# Side-chain substitutions in an antibody Fv against a DUF1878 family protein

The target is a DUF1878 family protein from Bacillaceae, possibly a single domain of it. The site is mostly helical, with adjoining loops, and mixes hydrophobic side chains with charges of both signs.

Target sequence: MTNYDIGEKIKMLEYHQKLLLKMVKETNLKFDFLIVEKSLSQKETGDILALCEKLSIDMKKQKAEGFVHFHPLFHEFQAGLQPKLEAREVIEACVEQGLFLPLMLEMKKYC

Starting Fv: VH: EVTLKESGPALVKPTQTLTLTCTFSGFSFSRLGELVGWIRQPPGKALEWLANIQLNDYKYYNPSLKNRLTISKDTSKNQVVLTMTNMDPVDTATYYCARGLTSSKVVWGQGTMVTVSS VL: DIQMTQSPSSLSASVGDRVTITCLASEDISEALAWYQQKPGKAPKLLIRAADDLASGVPSRFSGSGSGTDYTLTISSLQPEDFATYYCQQQVDNTYTFGGGTKVEIK

A model of the two together, with the target as the first chain:
């Protein structure tokens, strides 16, 4: 298989991806949709999920300690996202799909 | 459009094991985003959450019932299965499955009535 | 395990009345709370999630509010189709506990 043949297969797969995105655009799986739409790798997705899990734990601890403002957690969230992602779109997608709901509802306040 | 249907026996005897199946129909692009839960409601009483199965096959059970409950999924059949051991007349209820309990577009099945009596 | 205390357990009201239902969580649930409506013989119907976000197709007379442990469902002008039982549900720790329900009956 030549480099030309690999390139044409990638173009075909990208075309098929665009068609599939149009077929499912009204899904409630907004986070999954965002991952596909922004072409995030499995590793990049895993990094986001790990960040959200860490921040969820940190927020729970801070609430138990009496904290009521979480701007530092929002900054950590924002700084930990890949450059092609915006905090607002990730928060909205997670809330819609029901992922990390306590964290995302708090982070939504800082958008 | 995604719909859910509960199936299983309408009548079980005390001490028997109840097996309920939740079957999905319709197209779903991502099976990993399908959180499924089971909820029951005794006649005239409140809703009671029983169990759920998460995106990565993690399973959570109502602590008061965890010794009696098992939840699993069969992705090849688009099914989620709940098993409840040692049934008793107090377990008489309508049993529901629901998809995406924390999602903006949660979907509930119509429910199936299970009566436990001799 | 998070306990949800819902009040009142029942109420009688007339068409056009303002109805308020309260839900108290045993600990802070960070606005991860849903409200459901259920009519006899039917599956529950989602009204509100995230404490104040109306579900699609739900009339604007329904509203939710609250934070921390205290949450409220309000029906601004009760309609004949609103006579039902209402449940709150916490959506935090994967243990999705429901409140005991509030039956709204016609006066």
């Amino acid at each position: 298989m030549t480099n030309y043949d690999i390139g044409e297969k990638i173009k075909m797969l990208e075309y098929h991806q665009k068609l599939l995105l149009k077929m499912v655009k009204e899904t409630n799986l907004k986070f999954d949709f965002l991952i596909v739409e922004k072409s995030l790798s499995q590793k990049e997705t895993g990094d986001i999920l790990a960040l959200c899990e860490k921040l969820s734990i940190d927020m729970k601890k801070q609430k138990a300690e009496g904290f009521v403002h979480f701007h530092p957690l929002f900054h950590e969230f924002q700084a930990g996202l890949q450059p092609k992602l915006e905090a607002r779109e990730v928060i909205e997608a997670c809330v819609e799909q029901g992922l990390f709901l306590p964290l995302m509802l708090e982070m939504k306040k800082y958008c | 459009e995604v719909t859910l249907k509960e199936s299983g026996p309408a009548l079980v005897k005390p001490t028997q094991t109840l097996t309920l199946t939740c079957t999905f129909s319709g197209f779903s692009f991502s099976r990993l985003g399908e959180l499924v839960g089971w909820i029951r409601q005794p006649p005239g009483k409140a809703l009671e959450w029983l169990a759920n199965i998460q995106l990565n096959d993690y399973k959570y059970y109502n602590p008061s019932l965890k010794n009696r409950l098992t939840i699993s999924k069969d992705t090849s059949k688009n099914q989620v299965v709940l098993t409840m051991t040692n049934m008793d007349p107090v377990d008489t209820a309508t049993y529901y499955c629901a998809r995406g309990l924390t999602s903006s577009k949660v979907v509930w099945g119509q429910g199936t009535m299970v009566t436990v009596s001799s | 395990d998070i306990q949800m205390t819902q009040s009142p357990s029942s109420l009688s009201a007339s068409v056009g009345d303002r109805v308020t239902i309260t839900c108290l969580a045993s600990e802070d649930i960070s606005e991860a709370l849903a409200w459901y409506q259920q009519k006899p013989g039917k599956a529950p119907k989602l009204l509100i999630r995230a404490a104040d976000d109306l579900a699609s197709g739900v009339p604007s007379r329904f509203s939710g509010s609250g934070s921390g442990t205290d949450y409220t469902l309000t029906i601004s002008s009760l309609q004949p189709e609103d006579f039902a039982t209402y449940y709150c549900q916490q959506q935090v720790d994967n243990t999705y506990t429901f409140g005991g329900g509030t039956k709204v009956e016609i006066k």

Residues are numbered sequentially along each chain, not by an antibody convention. Every verdict on binding comes from a prediction, and the structures too are computed rather than measured. Each candidate is made from, and compared with, the incumbent, the best design so far.

## Light-chain Arg49→Tyr

Light-chain Arg49, a framework residue, lies against target Val95 and hydrogen-bonds to its backbone. With tyrosine here, the candidate ranks far worse and is dropped. No reliable pose emerges, but a rigid phenol probably cannot put a hydrogen-bond donor where the long, flexible arginine does.

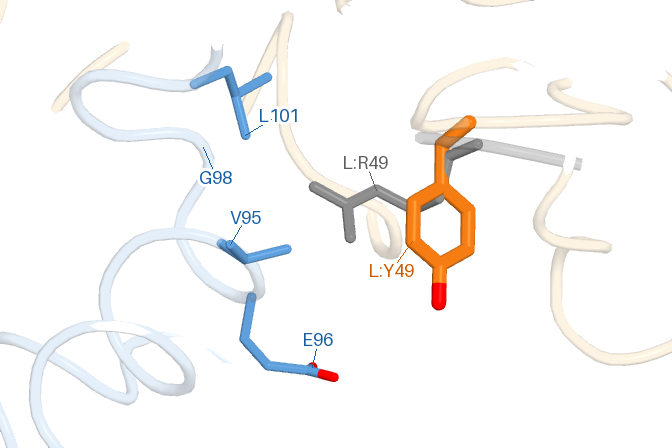
Light-chain Arg49→Tyr, with the old side chain in gray, the new in orange, and target Val95, Glu96, Gly98 and Leu101 in blue. Only one of the repeated predictions is pictured each time, with dashes for its possible hydrogen bonds; the description keeps to bonds found in a majority of the models.

## Heavy-chain Phe27→Val and light-chain Arg49→Lys

Heavy-chain Phe27, in CDR-H1, rests on target Val24. It shrinks to valine, while lysine replaces light-chain Arg49 beside target Val95. Predicted binding is weaker, and the incumbent stays. The new contacts are uncertain. Lysine keeps the charge but lacks the guanidinium group, and valine offers less packing surface, so either could be responsible.

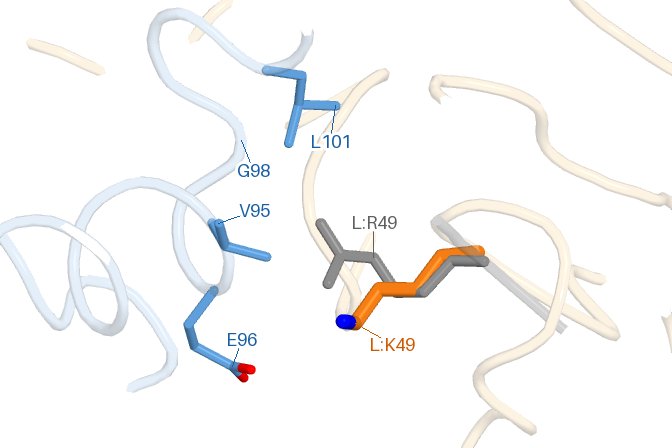
Light-chain Arg49→Lys beside target Val95, Glu96, Gly98 and Leu101.

## Light-chain Glu31→Asp

In CDR-L1, light-chain Glu31 forms a salt bridge with target Lys109 but also sits near target Glu106. The aspartate candidate ranks about the same and is not adopted. The shorter side chain merely grazes target Leu105, suggesting that an attraction and a repulsion disappear together and roughly cancel.

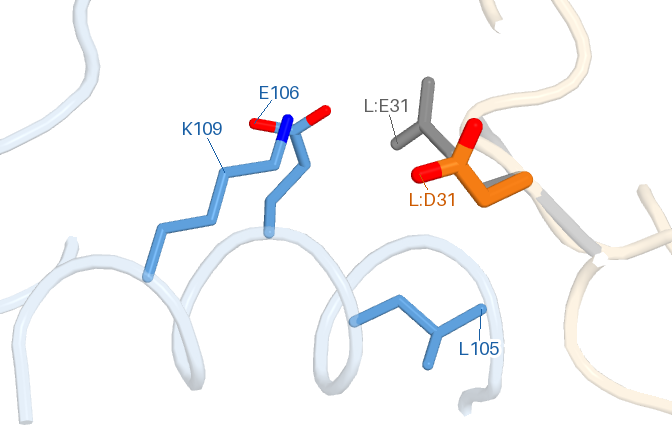
Light-chain Glu31→Asp with target Leu105, Glu106 and Lys109.

## Heavy-chain Ser104→Asn

Heavy-chain Ser104, in CDR-H3, fits against target Glu96, with hydrogen bonds that include a backbone-to-backbone link. Asparagine underperforms in silico, so serine remains. The complex cannot be modelled with confidence, though a larger amide may well disturb such a close pairing.

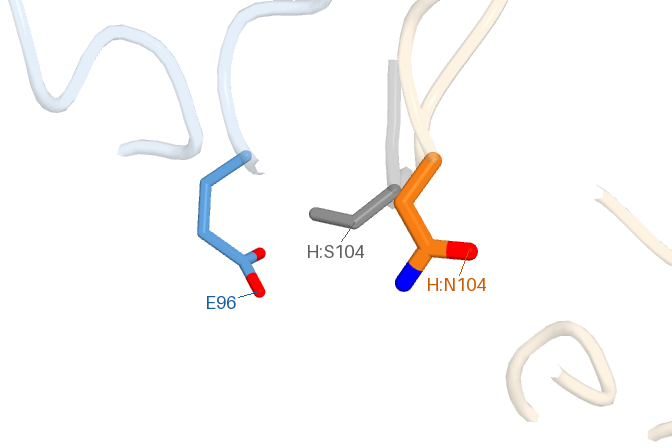
Heavy-chain Ser104→Asn next to target Glu96.

## Heavy-chain Ser103→Asp and Ser104→Asp

These CDR-H3 serines hydrogen-bond to target Asn28 and Glu96, respectively. When both become aspartate, predicted binding is far weaker, and the pair is discarded. There is no dependable pose to inspect. Repulsion from target Glu96 and loss of the hydroxyl donors are plausible causes, but the share of each substitution is unknown.

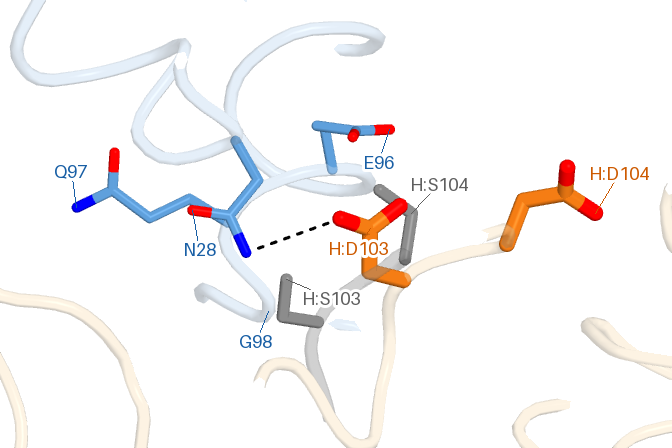
Heavy-chain Ser103→Asp and Ser104→Asp with target Asn28, Glu96, Gln97 and Gly98.

## Heavy-chain Thr102→His

Also in CDR-H3, heavy-chain Thr102 sits on target Gly98 and hydrogen-bonds to its backbone. Histidine ranks worse, leaving the incumbent in place. Its position is unresolved. Glycine lets a partner approach the main chain closely, which probably suits a compact hydroxyl-bearing residue better than an imidazole ring.

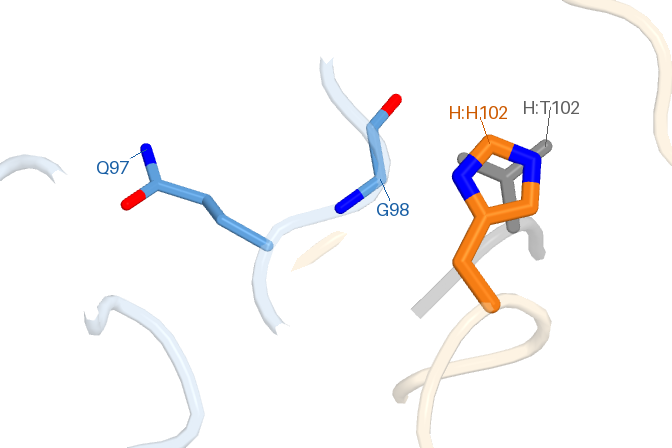
Heavy-chain Thr102→His near target Gln97 and Gly98.

## Heavy-chain Ser30→Trp and light-chain Arg49→Phe

Heavy-chain Ser30, in CDR-H1, touches and hydrogen-bonds to target Asp32, while light-chain Arg49 engages the backbone of target Val95. The candidate with aromatic residues at both positions underperforms in silico and is set aside. The model does not settle on a pose. Either substitution could remove a hydrogen bond, and their effects cannot be separated.

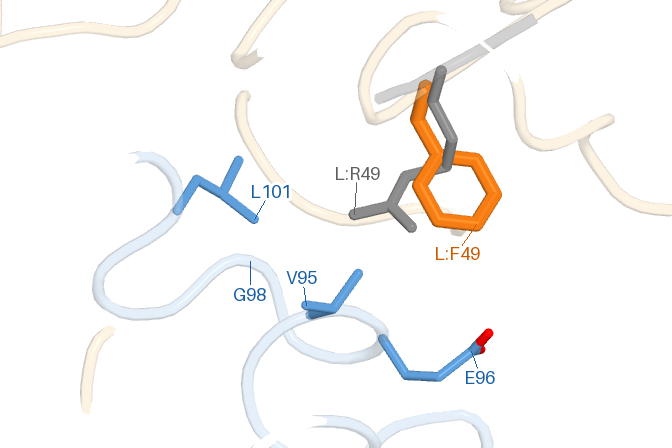
Light-chain Arg49→Phe with target Val95, Glu96, Gly98 and Leu101.

## Light-chain Arg49→Leu

Here an aliphatic side chain replaces the arginine that meets target Val95. Predicted binding is much weaker, and arginine is retained. Although no trustworthy geometry is available, leucine's side chain cannot donate a hydrogen bond, which suggests that hydrophobic contact alone is insufficient here.

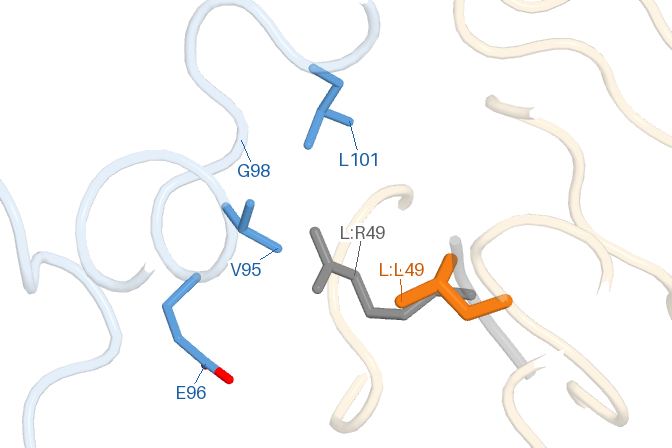
Light-chain Arg49→Leu near target Val95, Glu96, Gly98 and Leu101.

## Heavy-chain Tyr58→Lys

Heavy-chain Tyr58, in CDR-H2, has no consistent contact with the target. The lysine candidate ranks far better and becomes the incumbent.

The new side chain forms a salt bridge with Glu53 on a target helix. Elsewhere, heavy-chain Arg31 and Leu32 come to rest on target Leu29 and Leu49, respectively, and light-chain Asp28 now lies near the like charge of target Glu106. The likely reason for the gain is that lysine pairs with a carboxylate the tyrosine leaves unused, perhaps helped by the added packing.

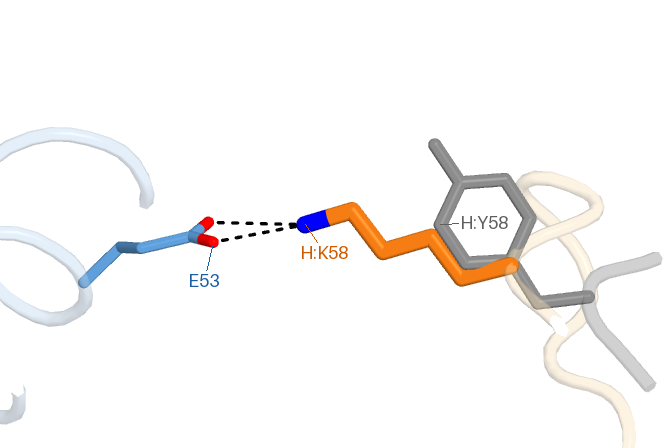
Heavy-chain Tyr58→Lys with target Glu53.

## Heavy-chain Gly33→Tyr and light-chain Val92→Tyr

Heavy-chain Gly33, in CDR-H1, only brushes target Leu99, and light-chain Val92, in CDR-L3, lies against target Pro102. With tyrosine at both positions, the candidate outperforms the incumbent in silico and replaces it.

Heavy-chain Tyr33 nestles among target Phe31, Asp32, Leu49 and Leu99. Light-chain Tyr92 keeps the proline contact and extends to target Lys60 and Lys63. Some packing is lost: heavy-chain Leu32 with target Leu49, and light-chain Asp28 and Ser30 with target Lys63 and Pro102, respectively. The rings probably bury enough nonpolar surface to outweigh this, though neither can be credited individually.

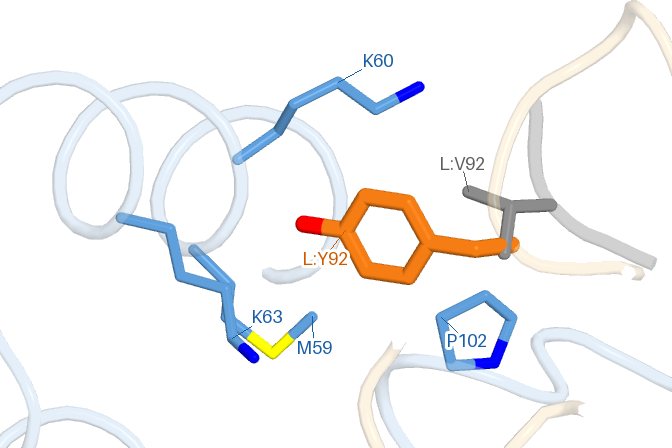
Light-chain Val92→Tyr among target Met59, Lys60, Lys63 and Pro102.

## Light-chain Arg49→Ser

In this incumbent, light-chain Arg49 still hydrogen-bonds to the backbone of target Val95. Serine ranks far worse and is not kept.

It makes no lasting contact with the target. Heavy-chain Ser103 gains a hydrogen bond to the backbone of target Glu96, and light-chain Gln91 meets target Leu101, but light-chain Ser30 and Tyr92 lose packing with target Glu106 and Lys63, respectively. Serine is presumably too short to replace the arginine's bond, and the adjustments do not compensate.

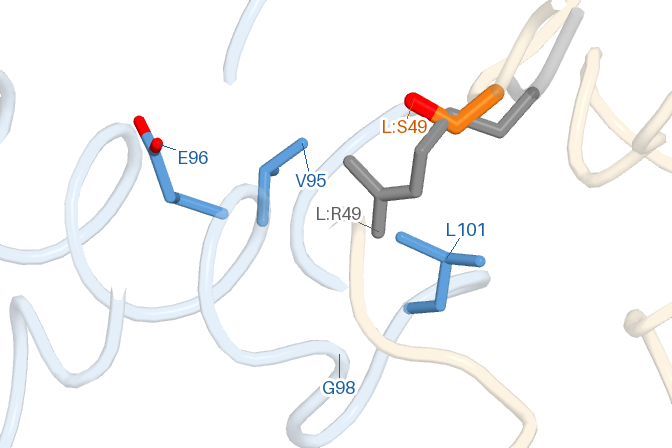
Light-chain Arg49→Ser with target Val95, Glu96, Gly98 and Leu101.

## Light-chain Asp53→Ile

Light-chain Asp53, in CDR-L2, holds its negative charge close to target Glu96. Predicted binding is stronger with isoleucine, which is carried forward. The new residue makes only glancing contact with target Val95, so relief of repulsion is a likelier explanation than added packing.

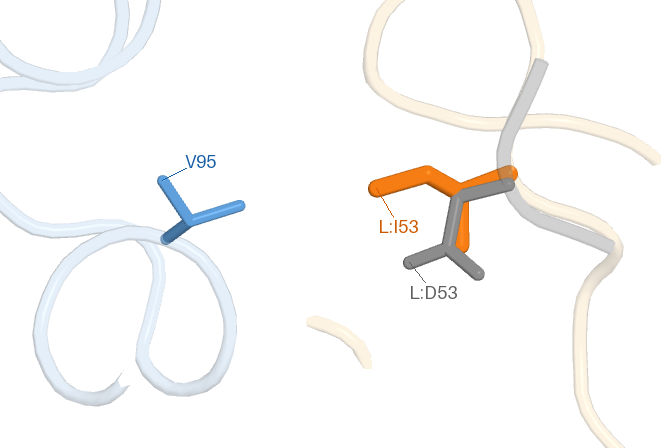
Light-chain Asp53→Ile beside target Val95.

## Heavy-chain Arg31→Ile

Heavy-chain Arg31, in CDR-H1, leans on target Leu29. The isoleucine candidate ranks about level with the incumbent, which stays. Isoleucine finds no steady partner on the target, implying that the arginine's contact contributes little.

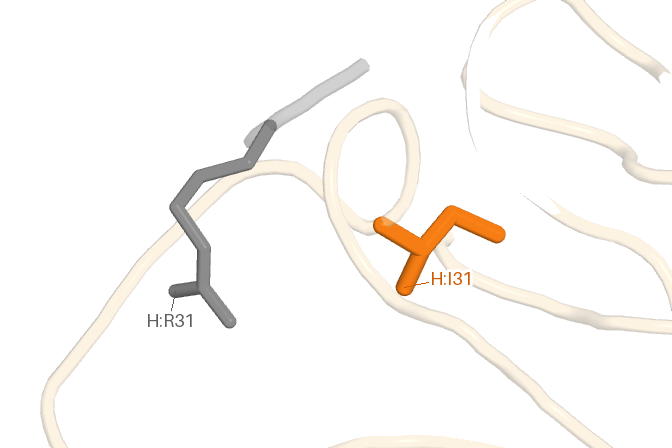
Heavy-chain Arg31→Ile, with the old binder laid onto the new pose and no target residue close enough to be drawn.

## Light-chain Arg49→Tyr in the current incumbent

Tyrosine again replaces the arginine bonded to the backbone of target Val95, now alongside the adopted substitutions. The candidate underperforms in silico by a wide margin and is rejected. The tyrosine hydrogen-bonds to target Glu96 instead. That bond is apparently no substitute for the arginine's hold on the main chain.

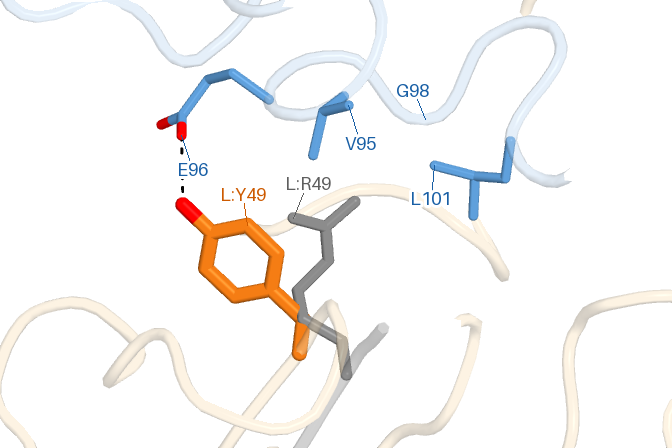
Light-chain Arg49→Tyr alongside target Val95, Glu96, Gly98 and Leu101.

## Light-chain Ser30→Ala

Light-chain Ser30, in CDR-L1, hydrogen-bonds to target Lys63 and Glu106 and sits against the latter. Removing its hydroxyl makes predicted binding far weaker, so the incumbent stands. Alanine just skims target Lys63, Pro102, Leu105 and Glu106. A hydroxyl can both donate and accept hydrogen bonds, and probably links the oppositely charged residues as a methyl group cannot.

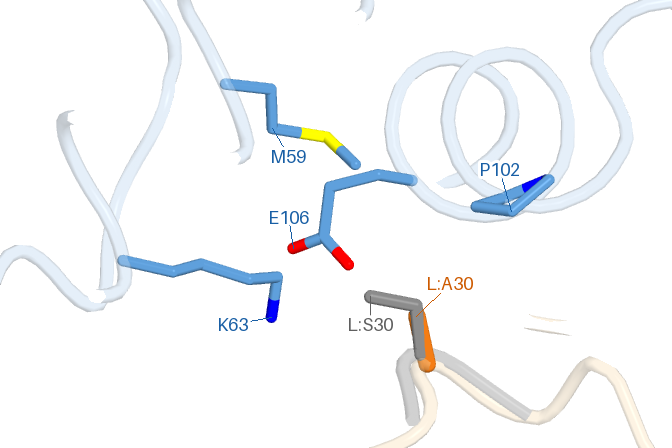
Light-chain Ser30→Ala with target Met59, Lys63, Pro102 and Glu106.

## The resulting design

The best design carries heavy-chain Gly33→Tyr and Tyr58→Lys with light-chain Asp53→Ile and Val92→Tyr. It ranks far better than the start, and its interface is predicted with confidence.

Final Fv: VH: EVTLKESGPALVKPTQTLTLTCTFSGFSFSRLYELVGWIRQPPGKALEWLANIQLNDKKYYNPSLKNRLTISKDTSKNQVVLTMTNMDPVDTATYYCARGLTSSKVVWGQGTMVTVSS VL: DIQMTQSPSSLSASVGDRVTITCLASEDISEALAWYQQKPGKAPKLLIRAADILASGVPSRFSGSGSGTDYTLTISSLQPEDFATYYCQQQYDNTYTFGGGTKVEIK

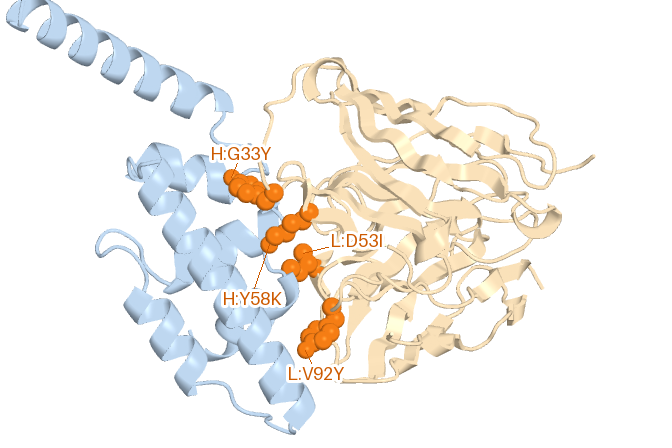
The whole final complex, with the target in pale blue, the binder in pale orange, and side chains that differ from the start as orange spheres.

## What this target wants from a binder

The predictions favor well-placed polar groups: lysine at heavy-chain 58 for target Glu53, serine at light-chain 30 between target Lys63 and Glu106, and arginine at light-chain 49 for the backbone of target Val95. Although that arginine belongs to the framework, every candidate lacking it ranks worse. In CDR-H3, they favor the small, hydroxyl-bearing heavy-chain Thr102 and Ser104 against target Gly98 and Glu96.

Tyrosines, tested only as a pair, are favored at heavy-chain 33, over target Phe31, Leu49 and Leu99, and at light-chain 92, against target Lys60, Lys63 and Pro102. Heavy-chain 31 and light-chain 31 each tolerate the substitution tried.

The predictions argue against acidic side chains near target Glu96, extra bulk at heavy-chain 102 or 104, and nonpolar replacements for light-chain Ser30 or Arg49.